Mutations of a minibinder against a DUF4309 domain-containing protein

The target was a DUF4309 domain-containing protein from Lachnospiraceae.

Target sequence: MCLAYQSGGKTTYKILNTSSAEDVNKIFKDTMGYEPPYKPGTSVTEIQLTENATYVRVYDKVNSRMQGGWVMKAEDIVGLTPQEIQNKFALPNTPKYICDVNLEAVTRLRTGEVNPLFGFDGGGQQYDLIINGKNVGTFTNERIIGQ

Starting binder: NAYELIKNNDPDKLSAEEVKEIFEAPNKYFAEKAEKEGKPPEVLGGLDPEEEELQEEISSLLEYGTLEKKQKVAKEKKPKIEEVLKQQQ

Every structure and binding outcome here was computed rather than measured.

1. The first variant carried P41->K + L62->H + G65->Y. In the starting binder, the first incumbent, loop residue P41 lay against target E142, L62 in helix 3 met target N63, and loop residue G65 grazed target G33, Y34 and E35. Predicted affinity went sharply down. No reliable pose emerged, and the loss could not be assigned to any one mutation.

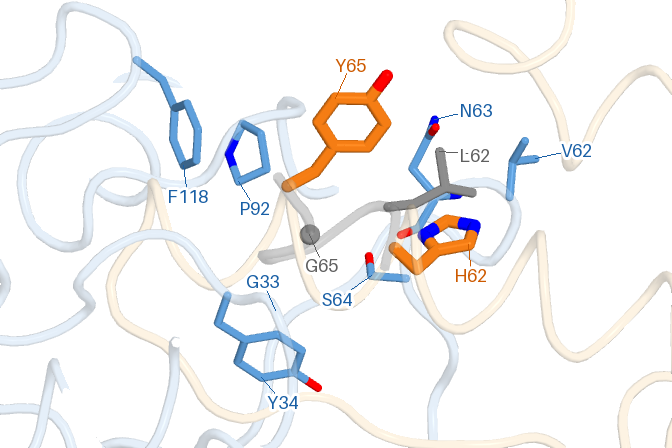
L62->H + G65->Y overlaid on the incumbent's pose, with old side chains gray, new ones orange and target residues, including G33, Y34 and N63, blue. The close-ups each come from a single predicted structure, whose polar contacts are dashed; the discussion ignores those that don't recur across predictions.

2. T66->L changed a loop threonine that hydrogen-bonded to the backbone of target G33 and rested against target Y34 and E35. The prediction: a far worse binder. The variant could not be placed with confidence. Leucine is larger and has no hydroxyl, so it may have cost a hydrogen bond while crowding the loop.

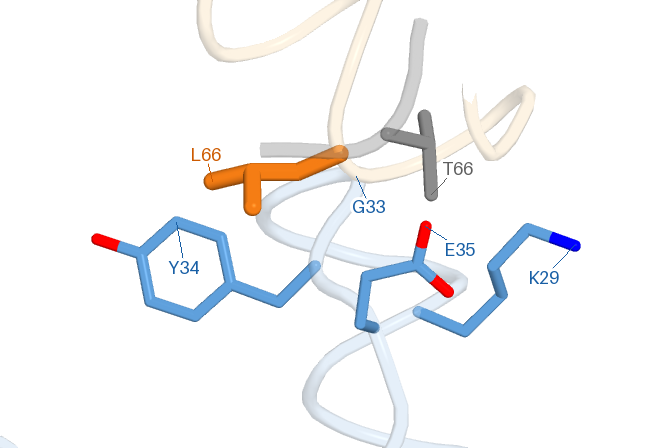
T66->L overlaid on the incumbent's pose, near target G33, Y34 and E35.

3. E56->Y + G65->V + T66->G replaced a helix 3 glutamate lying against target R65, along with the two loop residues facing target G33 to E35. This variant was predicted to engage the target far less strongly than the incumbent did. Its position was uncertain. Moving the glycine may have reshaped the loop, although the tyrosine could equally have contributed.

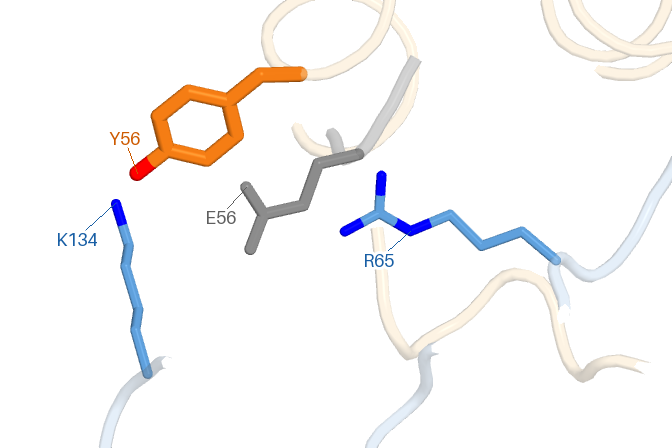
E56->Y overlaid on the incumbent's pose, near target R65 and K134.

4. L62->P altered only the helix 3 leucine that touched target N63. Computed affinity fell steeply. No dependable complex was obtained. Proline lacks the amide hydrogen used in helical bonding, so it probably distorted the helix just before binder E63 and Y64, both of which contacted the target.

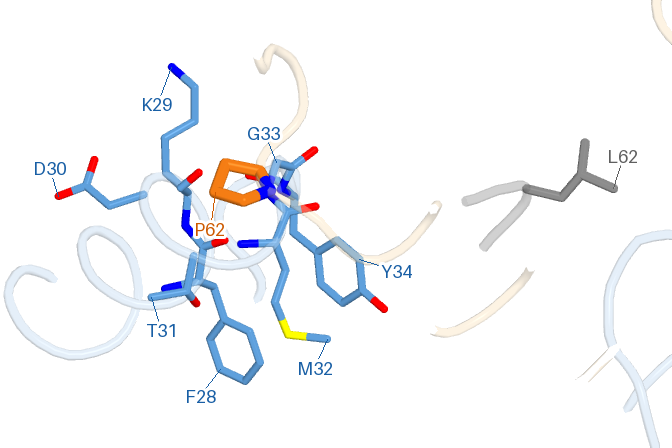
L62->P overlaid on the incumbent's pose, with target F28 to Y34.

5. T66->W put an indole in place of the loop threonine bonded to target G33. The expected result: a much weaker binder. The pose was unresolved. As with leucine, a bulky side chain seemed a poor substitute for a small polar one where the two backbones ran close together.

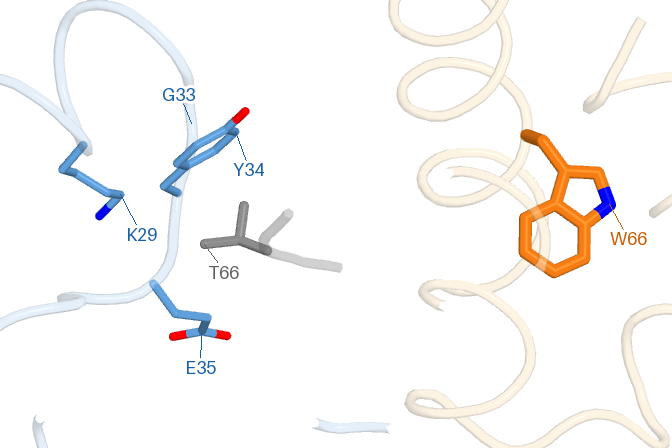
T66->W overlaid on the incumbent's pose, near target G33, Y34 and E35.

6. N27->D + E42->S + L61->M spanned three segments of the binder. N27 in helix 2 hydrogen-bonded to the backbone of target V62, loop residue E42 lay against target M66 and T140, and L61 in helix 3 brushed target M32 and Y34. The variant was modelled as engaging far more weakly than the incumbent. It had no trustworthy pose. Aspartate cannot donate a hydrogen bond as asparagine does, which offered one possible cause among the three changes.

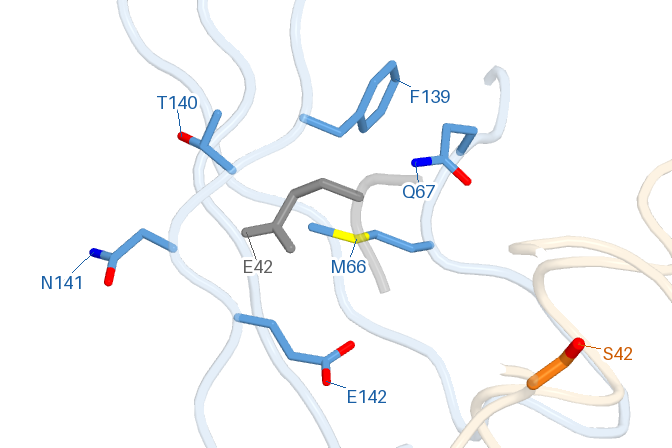
E42->S overlaid on the incumbent's pose, near target M66, Q67 and T140.

7. S60->D added a charge in helix 3, where serine had only skimmed target Y34. Predicted affinity stayed about flat, and the incumbent was retained. The aspartate formed a salt bridge with target R65, but binder Q55 lost its hold on that arginine and binder P41 left target E142. Gain and losses apparently cancelled.

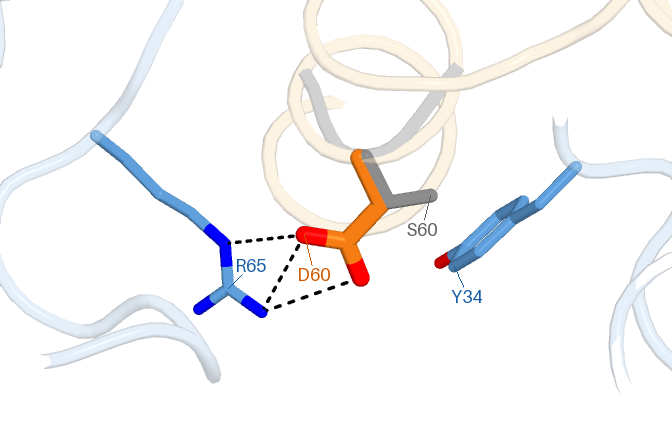
S60->D with target Y34 and R65.

8. E24->V removed a helix 2 glutamate that lay against target V62 and N63 and hydrogen-bonded to the latter. The prediction: a worse binder. Valine kept only the contact with target V62. Binder S60 gained a hydrogen bond to target Y34, but binder K28 and E42 parted from target V62 and M66, respectively, and binder Q55 lost its hydrogen bond to target R65. Position 24 probably needed a polar group able to reach target N63.

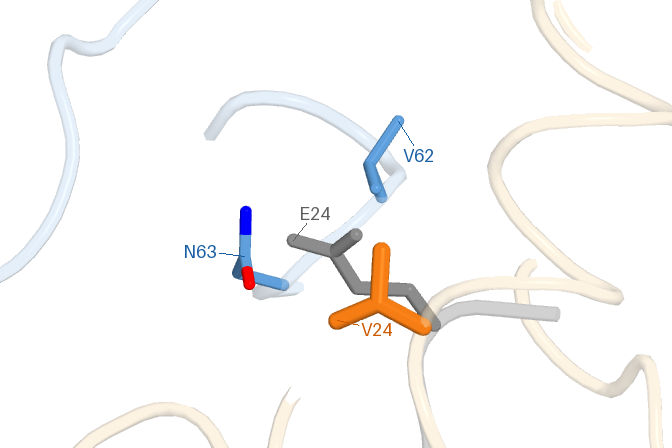
E24->V with target V62 and N63.

9. L62->I exchanged the helix 3 leucine beside target N63 for its isomer. The variant was predicted to engage far less strongly than the incumbent. With no reliable pose, contacts could not explain so large an effect. Together with the proline result, it suggested that leucine's shape or helical preference mattered beyond its hydrophobicity.

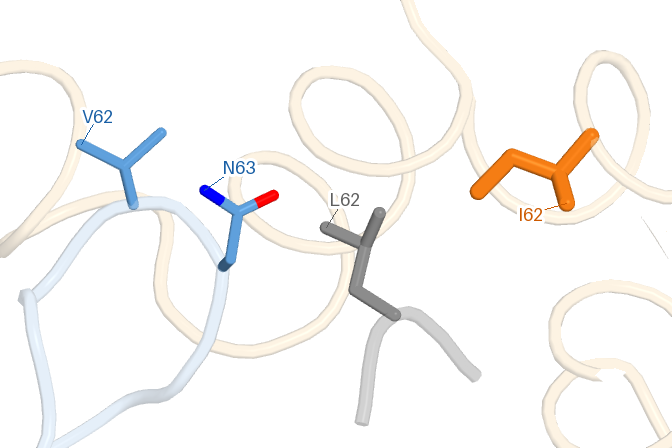
L62->I overlaid on the incumbent's pose, near target V62 and N63.

10. E24->Q + A31->V + E56->K involved helices 2 and 3. Binder E24 had bonded to target N63, A31 had scarcely reached target K61, and E56 had rested on target R65. Predicted affinity went up, and the variant became the incumbent, carrying all three mutations forward. Q24 preserved the glutamate's contacts, V31 packed against target K61, and K56 stayed on target R65 while adding a hydrogen bond to target N135. Fuller packing and the added bond plausibly helped, but no mutation was tested alone.

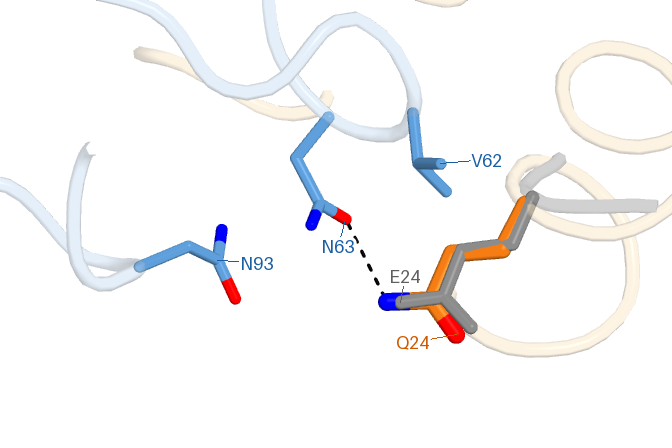
E24->Q with target V62, N63 and N93.

11. S60->R + L61->F + E63->R remodelled helix 3. Binder S60 and L61 had made only glancing contacts around target Y34, whereas E63 formed a salt bridge with target R57 and touched target S64. The computed verdict: a far worse binder. No pose was convincing. Two new arginines near target R57 and R65 probably turned attraction into repulsion, though the phenylalanine's share was unknown.

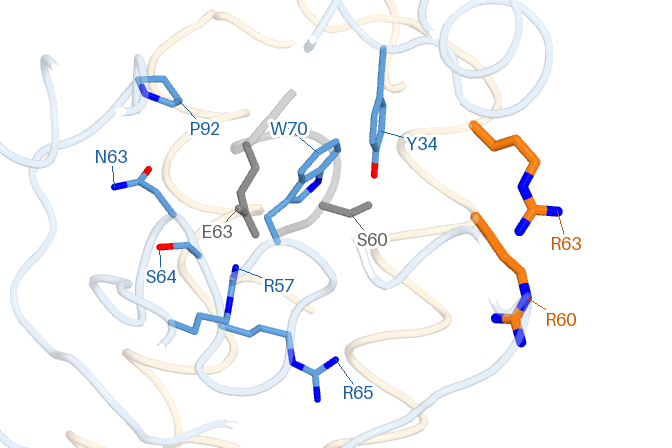
S60->R + E63->R overlaid on the incumbent's pose, near target Y34, R57 and R65.

12. K28->R kept the charge of a helix 2 lysine that leaned on target V62. The variant was expected to engage much less strongly than the incumbent. It could not be positioned reliably, leaving the cause unclear, but positive charge alone seemed insufficient here.

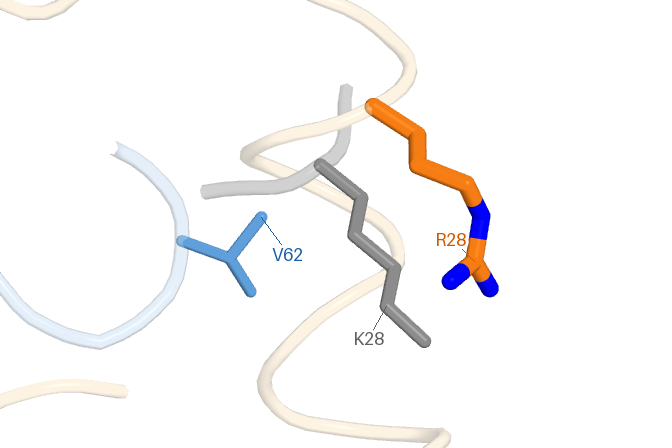
K28->R overlaid on the incumbent's pose, near target V62.

13. Y64->R replaced the tyrosine ending helix 3, which nestled against target Y34, P37 and W70 and shared a backbone hydrogen bond with target E35. Modelled affinity dropped sharply. No well-defined complex resulted. A flexible, charged side chain was probably ill suited to this patch of aromatic and proline rings.

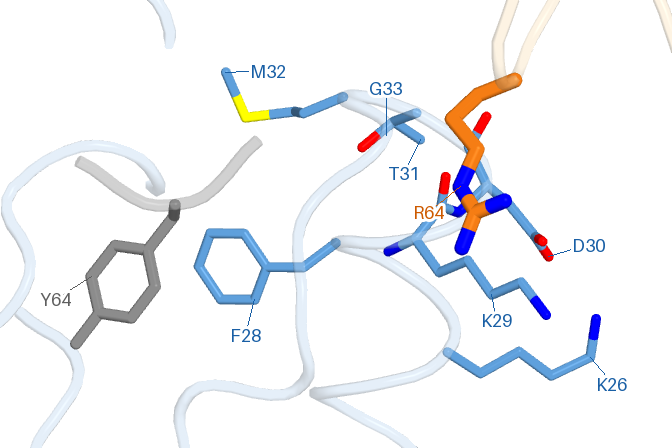
Y64->R overlaid on the incumbent's pose, with target K26 and F28 to G33.

14. K28->N shortened the helix 2 side chain resting on target V62. The prediction: a far poorer binder. Asparagine hardly reached that valine, binder N27 stopped packing against it, and binder V31 lost target K61. Since arginine had also fared badly, the site appeared to favor lysine's combination of reach and slenderness.

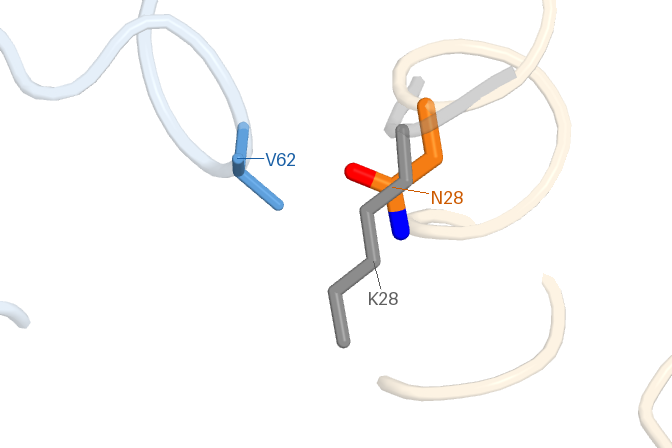
K28->N with target V62.

15. K20->Q neutralized the helix 2 lysine that hydrogen-bonded to target N93. The variant was predicted to engage far more weakly than the incumbent. Glutamine lost that bond and merely brushed target N63, while binder Q55 ceased packing against target R65. The shorter side chain probably could not span the gap to target N93.

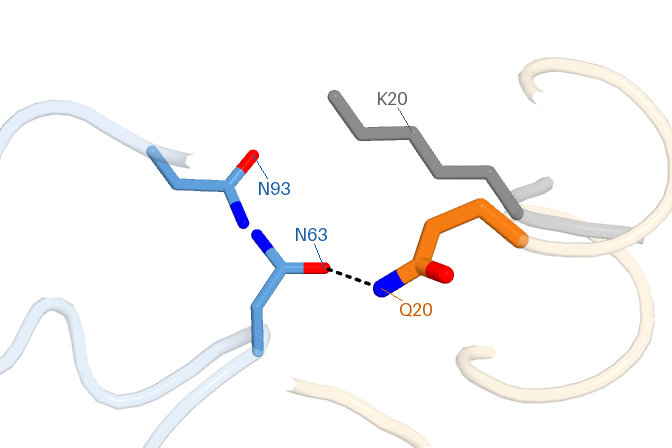
K20->Q with target N63 and N93.

16. Q24->N + G65->K + K69->Q changed the helix 2 glutamine bonded to target N63, the loop glycine near target G33 to E35, and a helix 4 lysine lying on target M32 and G33. Predicted affinity was down by a wide margin. The pose was uncertain. Every variant replacing binder G65 had fared badly, hinting at limited room, but each carried other mutations too.

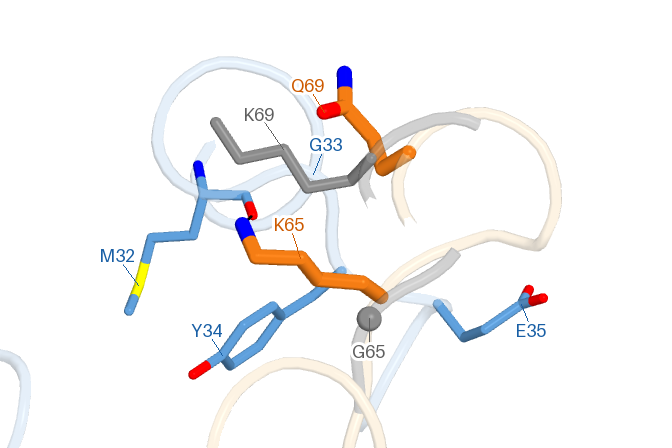
G65->K + K69->Q with target M32, G33, Y34 and E35.

17. P41->H replaced a loop proline that, in this incumbent, touched target K61 and E142. The modelled outcome: a much worse binder. No credible placement was found. Proline's rigid ring may have held the loop in a shape that suited the target.

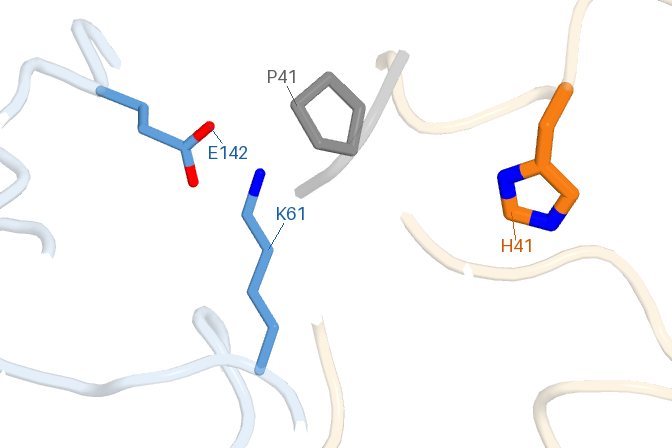
P41->H overlaid on the incumbent's pose, near target K61 and E142.

18. Q55->Y changed a helix 3 glutamine that lay against target R65 and hydrogen-bonded to it. The variant was predicted to engage more strongly than the incumbent, and replaced it. Tyrosine still packed against target R65 but now hydrogen-bonded to the backbone of target K61. Its ring probably offered the arginine a broad face while carrying the hydroxyl to a less mobile partner.

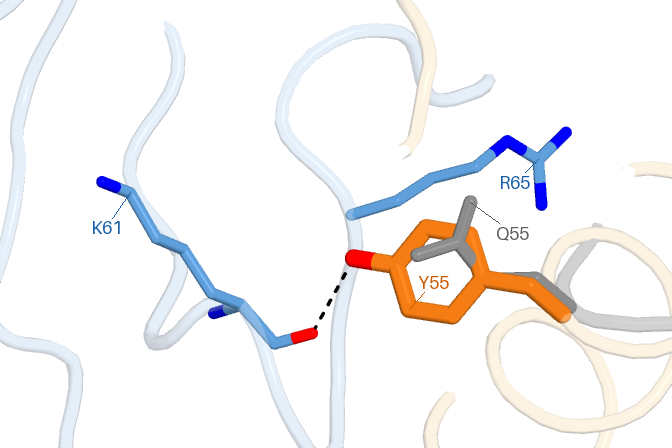
Q55->Y with target K61 and R65.

The best design overall was variant 18, which carried E24->Q + A31->V + Q55->Y + E56->K. It had a confidently modelled interface and was predicted to bind better than the starting design.

Final binder: NAYELIKNNDPDKLSAEEVKEIFQAPNKYFVEKAEKEGKPPEVLGGLDPEEEELYKEISSLLEYGTLEKKQKVAKEKKPKIEEVLKQQQ

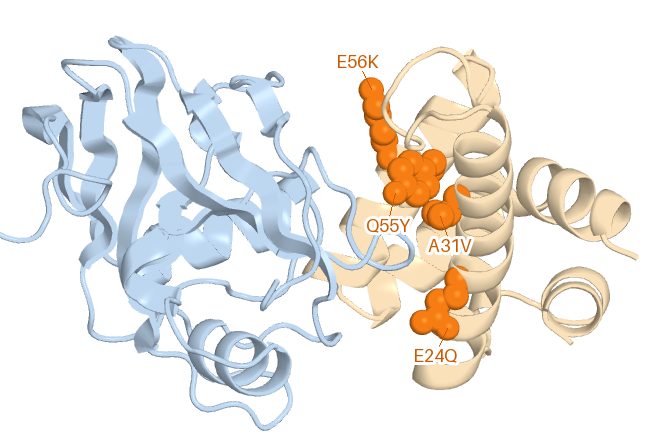
The final complex, with the target pale blue, the binder pale orange and side chains differing from the start as orange spheres.

The predictions favored a binder that held target K61 to R65 between two helices. On binder helix 2, this meant lysine at 20 to reach target N93, a long polar residue at 24 for target N63, and N27 and K28 against target V62. On helix 3, it meant tyrosine at 55 for target K61 and R65, leucine at 62 for target N63, and probably an acid at 63 for target R57. Binder Q24, V31 and K56 were favored as a set. Along target M32 to E35, the preferred binder kept aromatic Y64, which also met target W70, and small, hydroxyl-bearing T66, with G65 and K69 supported less directly.

The predictions argued against bulk at binder position 66, arginine at 64, loss of the polar tip at 24, replacement of P41, and probably arginines at 60 and 63. Even conservative exchanges at 28 and 62 were costly, and a new salt bridge brought no predicted gain when other contacts were lost with it.